# A minibinder against D,D-heptose 1,7-bisphosphate phosphatase

The binder covered a surface of bacterial D,D-heptose 1,7-bisphosphate phosphatase where helices, strands and loops brought hydrophobic side chains together with charges of both signs. None of these binders was made or tested, and all structures and binding effects are predictions.

Target sequence: MRPAIFIDRDGTINTYIPHLTKPESLSLIAGSGEAIAKLNKAGFVVIVITNQSVISRGLLTEAGLQKIHKKLRDMLFMHKAVIDRIYFCPHHPDYGEHRICNCRKPSPGLIQQAIQDHGIDVKKSVVIGDNITDIKAGWAAGCSAALVLTGLGKQMLSKMDKNATNKLAYIGDNLLDVANQILKKNVVD

Starting binder, 65 residues: MKLSKKEKKVLKKFRKKLKKTKRPFRVLREAKKVIFETKNDEFARLLYNLGMARYDELERERRKQ

Here is the predicted structure of the unmutated complex.
Amino acid sequence: MRPAIFIDRDGTINTYIPHLTKPESLSLIAGSGEAIAKLNKAGFVVIVITNQSVISRGLLTEAGLQKIHKKLRDMLFMHKAVIDRIYFCPHHPDYGEHRICNCRKPSPGLIQQAIQDHGIDVKKSVVIGDNITDIKAGWAAGCSAALVLTGLGKQMLSKMDKNATNKLAYIGDNLLDVANQILKKNVVD
Amino acid sequence: MKLSKKEKKVLKKFRKKLKKTKRPFRVLREAKKVIFETKNDEFARLLYNLGMARYDELERERRKQ
């Protein structure tokens, strides 16, 4: 079984933009490429887990989302960084046909699917995101969780109580900072 | 570009593996193995581009099902 890093997309890898619908609007947060490349070289499976309600809101098709994700992969490869798989939830409780699902974060459904698909060692795996929904999804799946202070992270940290904050395995200024902390503490065979 | 004999062997083996690989995520898993073993950035980019072309082909086939 293999250790994984589950990473949120918006506000963690790329700059947060409300309802991102155009590939040209995609911009990497500084250090994201280097972070993912380091995690690749350390032997982690790198998996993106993202809520994409722009689809249920009718603002973007799945084909459009694939174009955004192709752009994201190409931008990351400029740093020799590779994402193994991107999982997304298109649903929202207020929009579309599927108002109830088991895949929208904070549900662990997509993480659980990725664990099965890739043979993941949950106890050696970390979920990284800028939102409490990422953290809760990771904990519910049995992973450690890390908060980045990019995107919504500073706002989320100020809202977390002491027990939740103490349970976080890592807090970092950005994805690169969290990746460096993980690598100092862990060596993957 | 001009490839060494070793790089030509790696490329041939990788193309055969890509043809046999039927799930998109396994394509990227296989591509990483060969990309991270080379110090030649141009070759790494060629391997990545081939992997992504196969990945895109398989994703299109999955959506038609």
């Amino acid at each position: 079984m293999r250790p994984a890093i589950f990473i949120d997309r918006d506000g963690t890898i790329n700059t947060y933009i409300p309802h991102l619908t155009k590939p040209e609007s995609l911009s990497l947060i500084a250090g994201s490429g280097e972070a993912i490349a380091k995690l690749n070289k350390a032997g982690f499976v790198v998996i993106v887990i993202t809520n994409q309600s722009v689809i249920s809101r009718g603002l973007l098709t799945e084909a459009g989302l694939q174009k955004i994700h192709k752009k994201l992969r190409d931008m990351l490869f400029m740093h020799k960084a590779v994402i193994d798989r991107i999982y997304f939830c298109p649903h929202h409780p207020d929009y579309g046909e599927h108002r109830i699902c088991n895949c929208r974060k904070p549900s662990p459904g997509l993480i659980q699917q990725a664990i099965q698909d890739h043979g993941i060692d949950v106890k050696k795996s970390v979920v990284i995101g800028d939102n409490i929904t990422d953290i809760k999804a990771g904990w519910a799946a049995g992973c450690s969780a890390a908060l980045v202070l990019t995107g919504l992270g500073k706002q989320m940290l100020s809202k977390m109580d002491k027990n939740a904050t103490n349970k976080l395995a890592y807090i970092g200024d950005n994805l690169l900072d969290v990746a460096n902390q993980i690598l100092k503490k862990n060596v993957v065979d | 570009m001009k490839l060494s004999k070793k790089e030509k062997k790696v490329l041939k083996k990788f193309r055969k593996k890509l043809k046999k690989t039927k799930r998109p995520f396994r394509v990227l898993r296989e591509a990483k193995k060969v990309i991270f073993e080379t110090k030649n950035d141009e070759f790494a980019r060629l391997l990545y581009n081939l992997g992504m072309a196969r990945y895109d082909e398989l994703e299109r086939e999955r959506r038609k099902q």

The binder met the target through helices 2 and 3 and the adjoining loops. Each variant was built on the running best, initially the starting design, and compared with it.

## Y48I

Replacing Y48 in helix 3 with isoleucine made predicted affinity fall sharply. The tyrosine had rested against target F77 and hydrogen-bonded to target D74 and the backbone of target R73. With isoleucine, the binder could not be placed reliably. A short, branched side chain probably lacked the reach and flat face that suited this site. Y48 stayed.

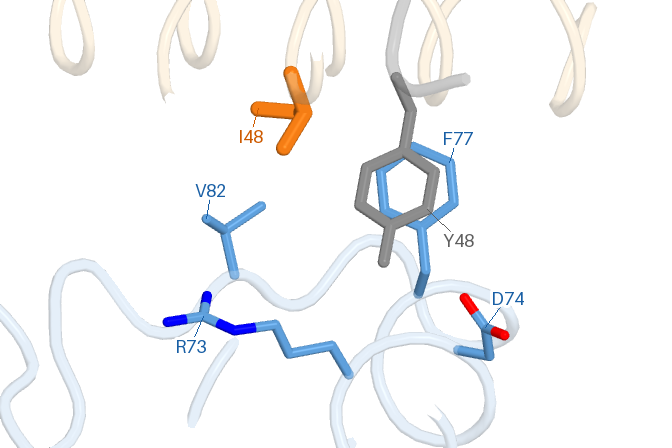
Y48I is shown with target R73, D74, F77 and V82, the old side chain in gray, the new one in orange and the target's residues in blue. Each close-up shows one of several predicted models, with close polar atoms joined by dashes; the text follows the consensus of the predictions, so the two can differ.

## R29V

R29V, in helix 2, was computed to be unfavorable and was dropped. The arginine had sat near target R2, a potentially repulsive pairing, yet the valine variant had no dependable binding mode. Removing the like charge was evidently not enough.

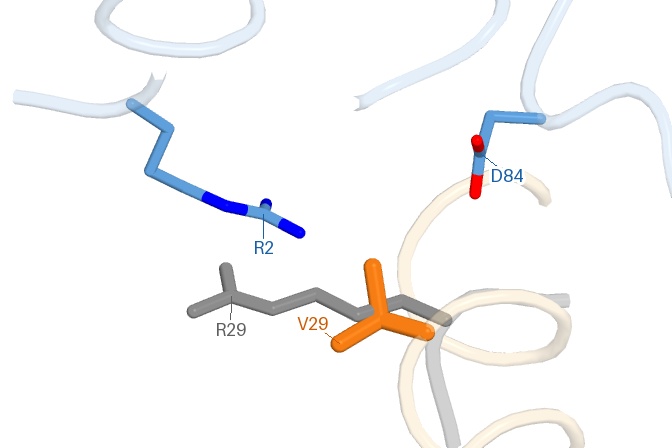
R29V is shown beside target R2 and D84.

## R23M

With R23M, in the loop before helix 2, predicted affinity stayed about level. Arginine had only grazed target D117, and methionine made no lasting contact, consistent with a position at the rim of the interface. The starting design remained the running best.

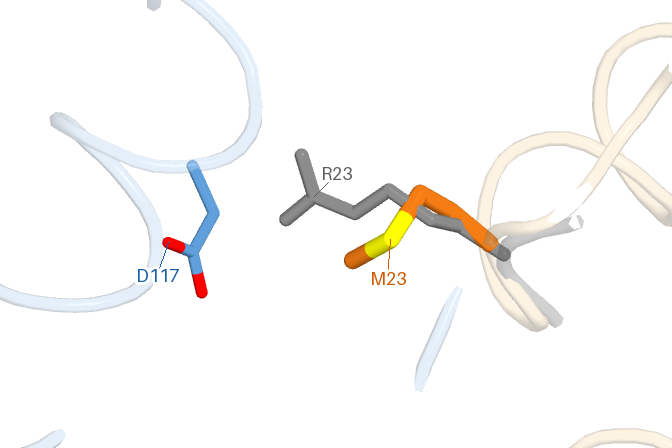
R23M is shown with target D117.

## K32L and I35R

Together, the helix 2 changes K32L and I35R were expected to hurt, and neither was kept. K32 had formed a salt bridge with target D84 and lain against target V82, near the like charge of target R2, while I35 had touched target F77. The variant's placement was uncertain. Losing the salt bridge or putting a charge at a hydrophobic contact could each have been responsible.

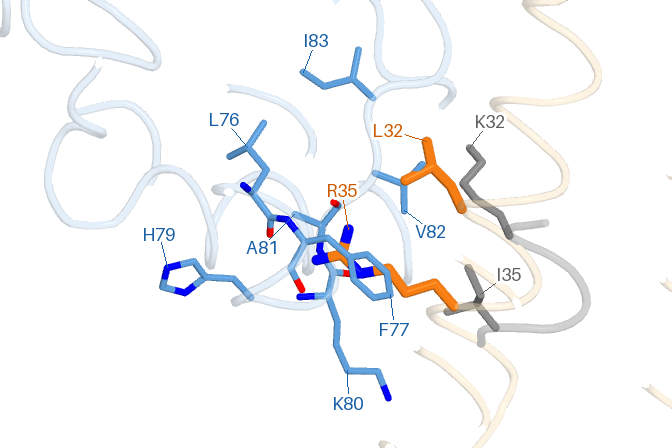
K32L and I35R are laid onto the earlier design's pose near target F77, K80, V82 and I83.

## R23S

Changing loop residue R23 to serine was expected to enhance affinity greatly. Serine gave up the glancing contact with target D117 and made no steady one of its own. Elsewhere, the backbone of binder F25 gained a hydrogen bond to target H118, and binder F36 and Y48 met target V82. Binder K32 no longer sat near target R2, and binder Y55 lost its hydrogen bond to target R73.

Methionine had also removed the charge, without benefit, so the small, polar serine may have let the loop settle differently. This variant became the running best.

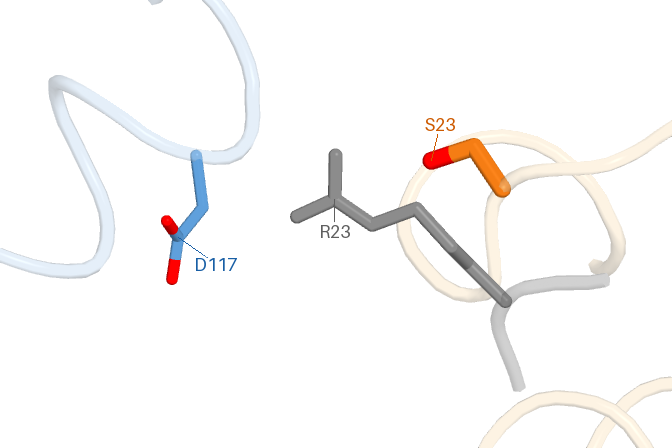
R23S is shown with target D117.

## R29Y, R45Q and E59D

When R29Y in helix 2 was combined with R45Q and E59D in helix 3, predicted affinity rose. Tyrosine kept the arginine's contact with target R2 without its positive charge, reached target V45 and hydrogen-bonded to the backbone of target G43. Its own backbone bonded to target D84.

Q45 preserved the contact with target F77, and D59 the salt bridge with target R85. Binder F36 also met target K41, while binder R62 traded its proximity to target R85 for a salt bridge with target D117. The contacts suggested Y29 as a contributor, but its effect was not isolated. All three changes were carried forward.

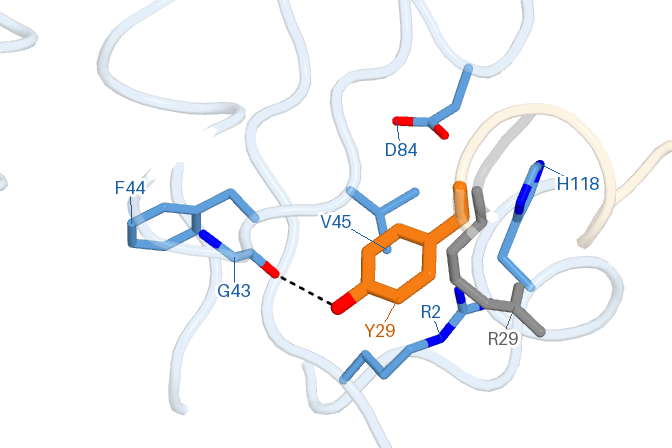
R29Y is shown among target R2, G43, F44, V45, D84 and H118.

## F36V and R62Y

F36V in helix 2 and R62Y in helix 3 were jointly computed to be favorable. Valine met target N40 and K41 as phenylalanine had, suggesting that a ring was unnecessary there. Y62 lost the salt bridge with target D117 and only brushed that residue and target R85.

New hydrogen bonds linked binder K32 to the backbone of target F44, and the backbone of binder T38 to target K80, although binder R63 came near the like charge of target R85. A small adjustment in fit may have outweighed the lost salt bridge. Both changes entered the running best.

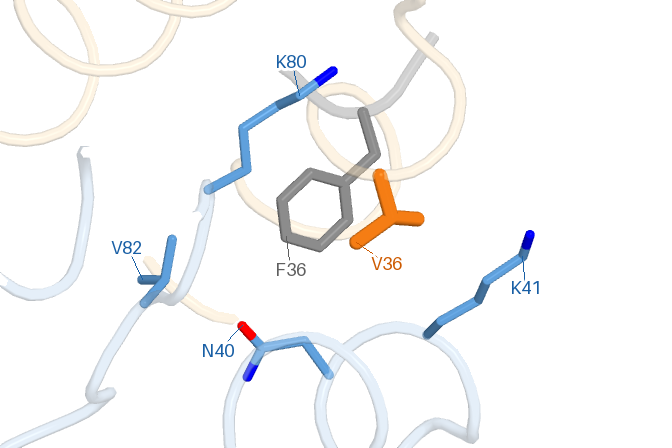
F36V is shown with target N40, K41, K80 and V82.

## T38D, K39E and D41E

The loop changes T38D and K39E, with D41E in helix 3, were expected to reduce affinity severely. The original residues had gathered around target K80: T38 bonded to it through the backbone, K39 skimmed it and D41 formed a salt bridge. Extra acids might seem a good match for a lysine, but no reliable complex emerged. Crowded negative charges may have disturbed the turn between the helices. The set was discarded.

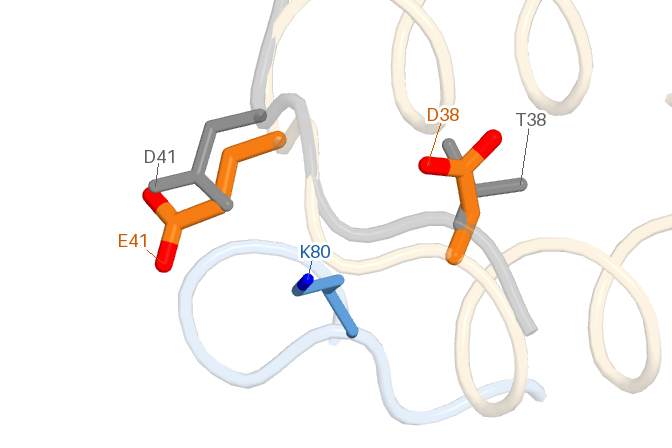
D41E and T38D are laid onto the earlier design's pose beside target K80.

## F25Y and L28V

Pairing F25Y in the loop with L28V in helix 2 lowered predicted affinity, so neither was retained. Like phenylalanine, Y25 lay against target R85, D117 and H118, with a backbone hydrogen bond to the last. V28 still touched target D84, as leucine had. These unchanged contacts did not explain the loss.

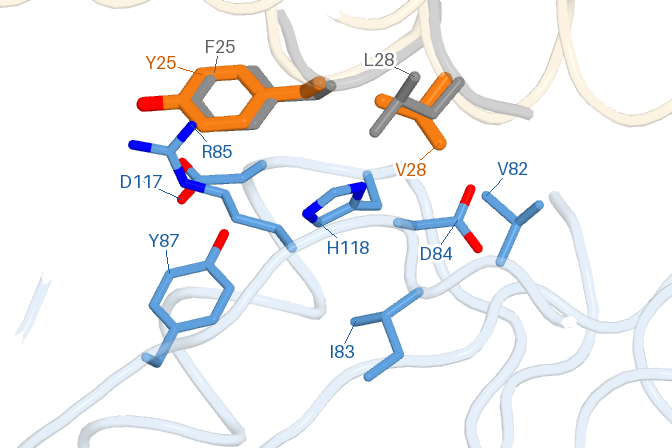
F25Y and L28V are shown with target D84, R85, Y87, D117 and H118.

## I35S

On its own, I35S in helix 2 was computed to be strongly unfavorable. Isoleucine had leaned on the ring of target F77, and with serine the binder had no well-defined position. A small hydroxyl-bearing side chain would cover that ring poorly. This reading also fitted the earlier loss with the pair containing I35R. I35 was kept.

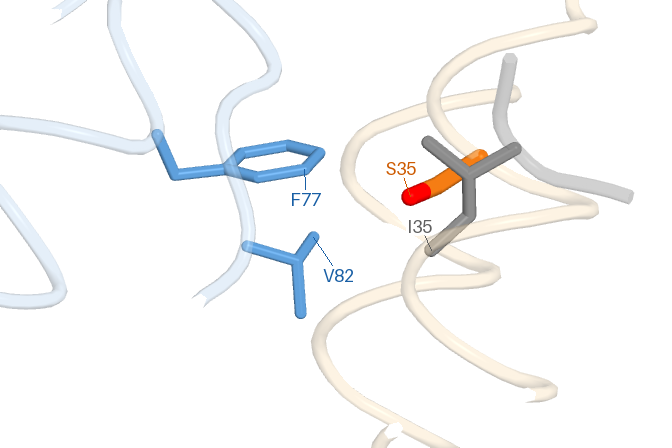
I35S is laid onto the earlier design's pose next to target F77 and V82.

## R26Y, Y62N and R63W

With R26Y in the loop and Y62N and R63W in helix 3, predicted affinity fell steeply. R26 had touched target R2, R63 had been near target R85, and Y62 had lightly met target R85 and D117. None of the replacements held a steady contact.

Binder F25 gained contacts with target V45 and D84 but lost target D117 and its backbone bond to target H118. Binder Y29 lost its bond to target G43, while binder I35 reached target K80. The rearrangement apparently cost more than relieving like charges could repay, and the variant was set aside.

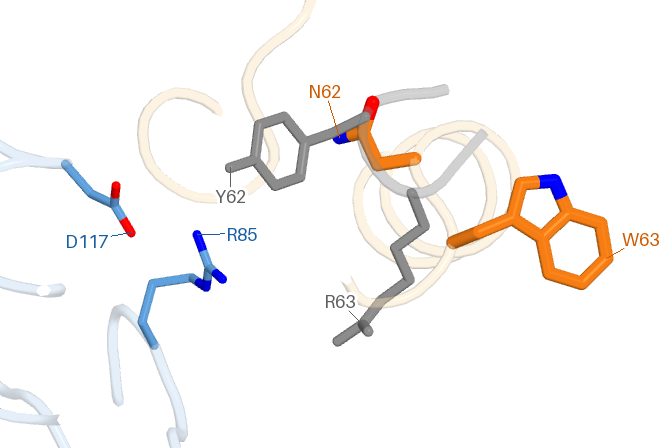
R63W and Y62N are shown with target R85 and D117.

## D41W

D41W, in helix 3, was expected neither to help nor to hurt appreciably. Aspartate's salt bridge with target K80 gave way to tryptophan lying against target F77, M78 and K80. The broader nonpolar contact may have roughly offset the lost charge pair. The running best kept D41.

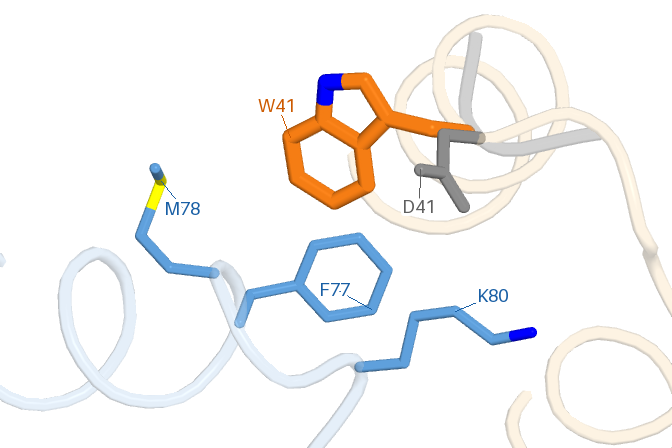
D41W is shown beside target F77, M78 and K80.

## Y29R and Y62R

Restoring the starting arginines through Y29R in helix 2 and Y62R in helix 3 was expected to hurt badly. R29 again put a positive charge against target R2 and lacked the tyrosine's contacts with target G43, V45 and D84. R62 replaced a faint contact with no steady one, failing to recover its earlier salt bridge. Binder R26 and R63 also lost their proximity to target R2 and R85, respectively. The result supported a role for Y29 without separating the two changes, and both tyrosines stayed.

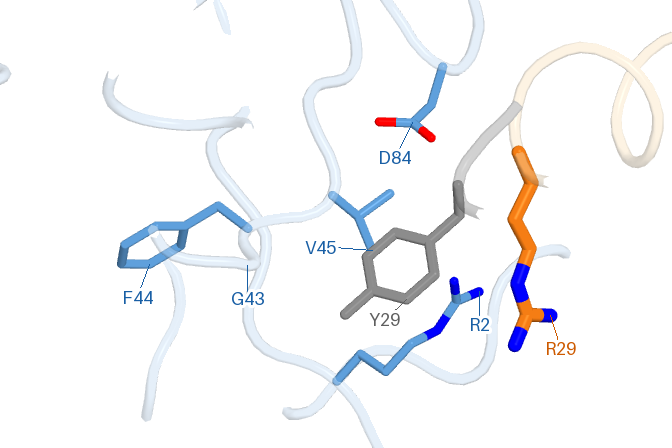
Y29R is shown among target R2, G43, F44, V45 and D84.

## F25H and K32L

F25H in the loop and K32L in helix 2 together brought a large fall in predicted affinity. Histidine preserved the phenylalanine's contacts and added a hydrogen bond to target R85. Leucine still met target N40 and V82 but lost the lysine's salt bridge with target D84 and its bond to the backbone of target F44.

Binder P24, L28 and Y29 gained contacts with target R85, V82 and D84, respectively, while binder V36 lost target N40. The missing lysine interactions offered a plausible cause, since both variants containing K32L fared worse, though a more polar ring at position 25 could also have mattered. Neither change was adopted.

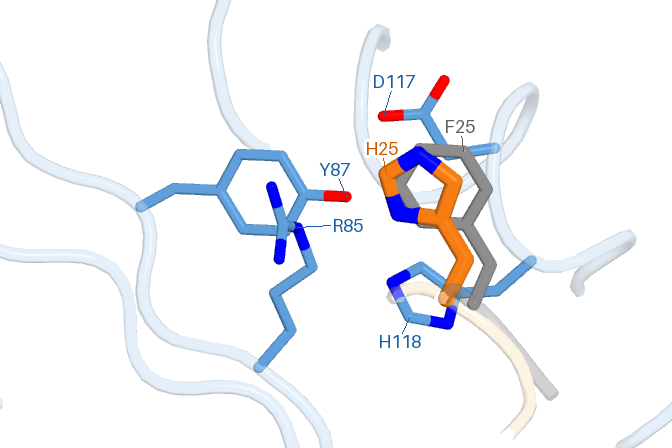
F25H is shown with target R85, Y87, D117 and H118.

## Y48Q and Y55Q

The helix 3 changes Y48Q and Y55Q were expected to reduce affinity and were not kept. Q48 retained the tyrosine's contact with target F77 but not with target V82. Q55 lost a hydrogen bond to target R85 and only skirted target D84 and R85. Binder A44 gained contact with target F77, binder V36 lost target N40, and binder R63 left the vicinity of target R85. Alongside Y48I, this suggested that position 48 preferred an aromatic ring, although Y55Q might have accounted for the loss here.

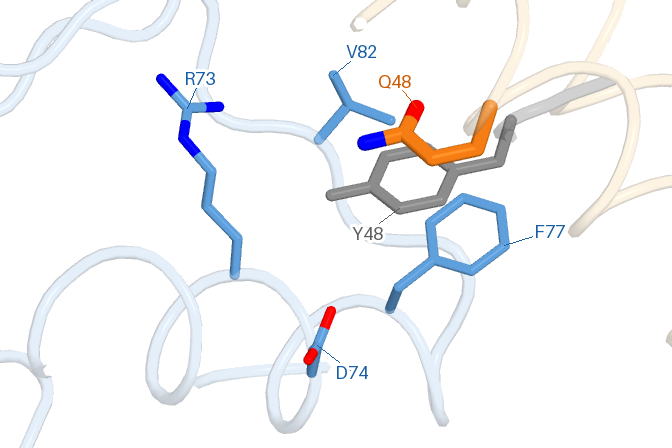
Y48Q is shown with target R73, D74, F77 and V82.

## The resulting design

The overall best carried R23S, R29Y, F36V, R45Q, E59D and R62Y. Its predicted affinity was far above that of the start, and its interface was modelled with confidence.

Final sequence: MKLSKKEKKVLKKFRKKLKKTKSPFRVLYEAKKVIVETKNDEFAQLLYNLGMARYDELDREYRKQ

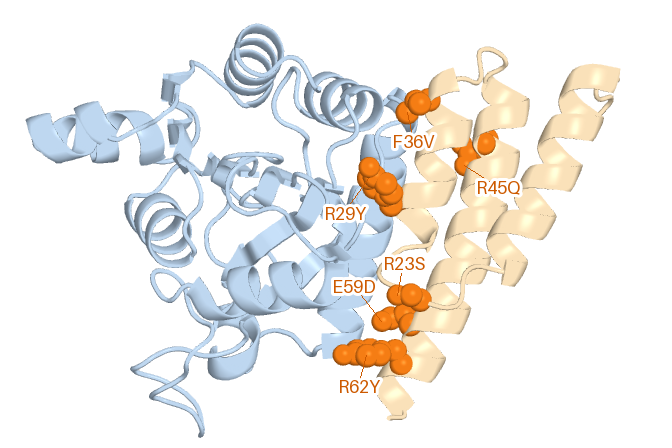
The whole final complex is shown with the target in pale blue, the binder in pale orange and the side chains that differ from the start as orange spheres.

## What this target wants from a binder

The predictions favored hydrophobic cover for target F77 and V82. An aliphatic I35 and an aromatic Y48 had the clearest support, since a single change at either was very costly. Serine at binder position 23 was the only isolated gain, apparently an indirect one.

Evidence from combined changes favored tyrosine at binder position 29, against target R2 and V45, and lysine at 32, paired with target D84. It also supported keeping F25 beside target H118, L28 against target D84 and Y55 bonded to target R85. Valine sufficed at binder position 36, and position 41 accepted either aspartate or tryptophan near target K80.

The predictions argued against polar residues at binder position 35, nonaromatic replacements at 48, valine or arginine at 29, leucine at 32 and an acidic cluster across 38 to 41. Removing a like-charge pairing was no guarantee of improvement, and the favored designs preserved the surrounding hydrophobic contacts while adding hydrogen bonds that involved the backbone.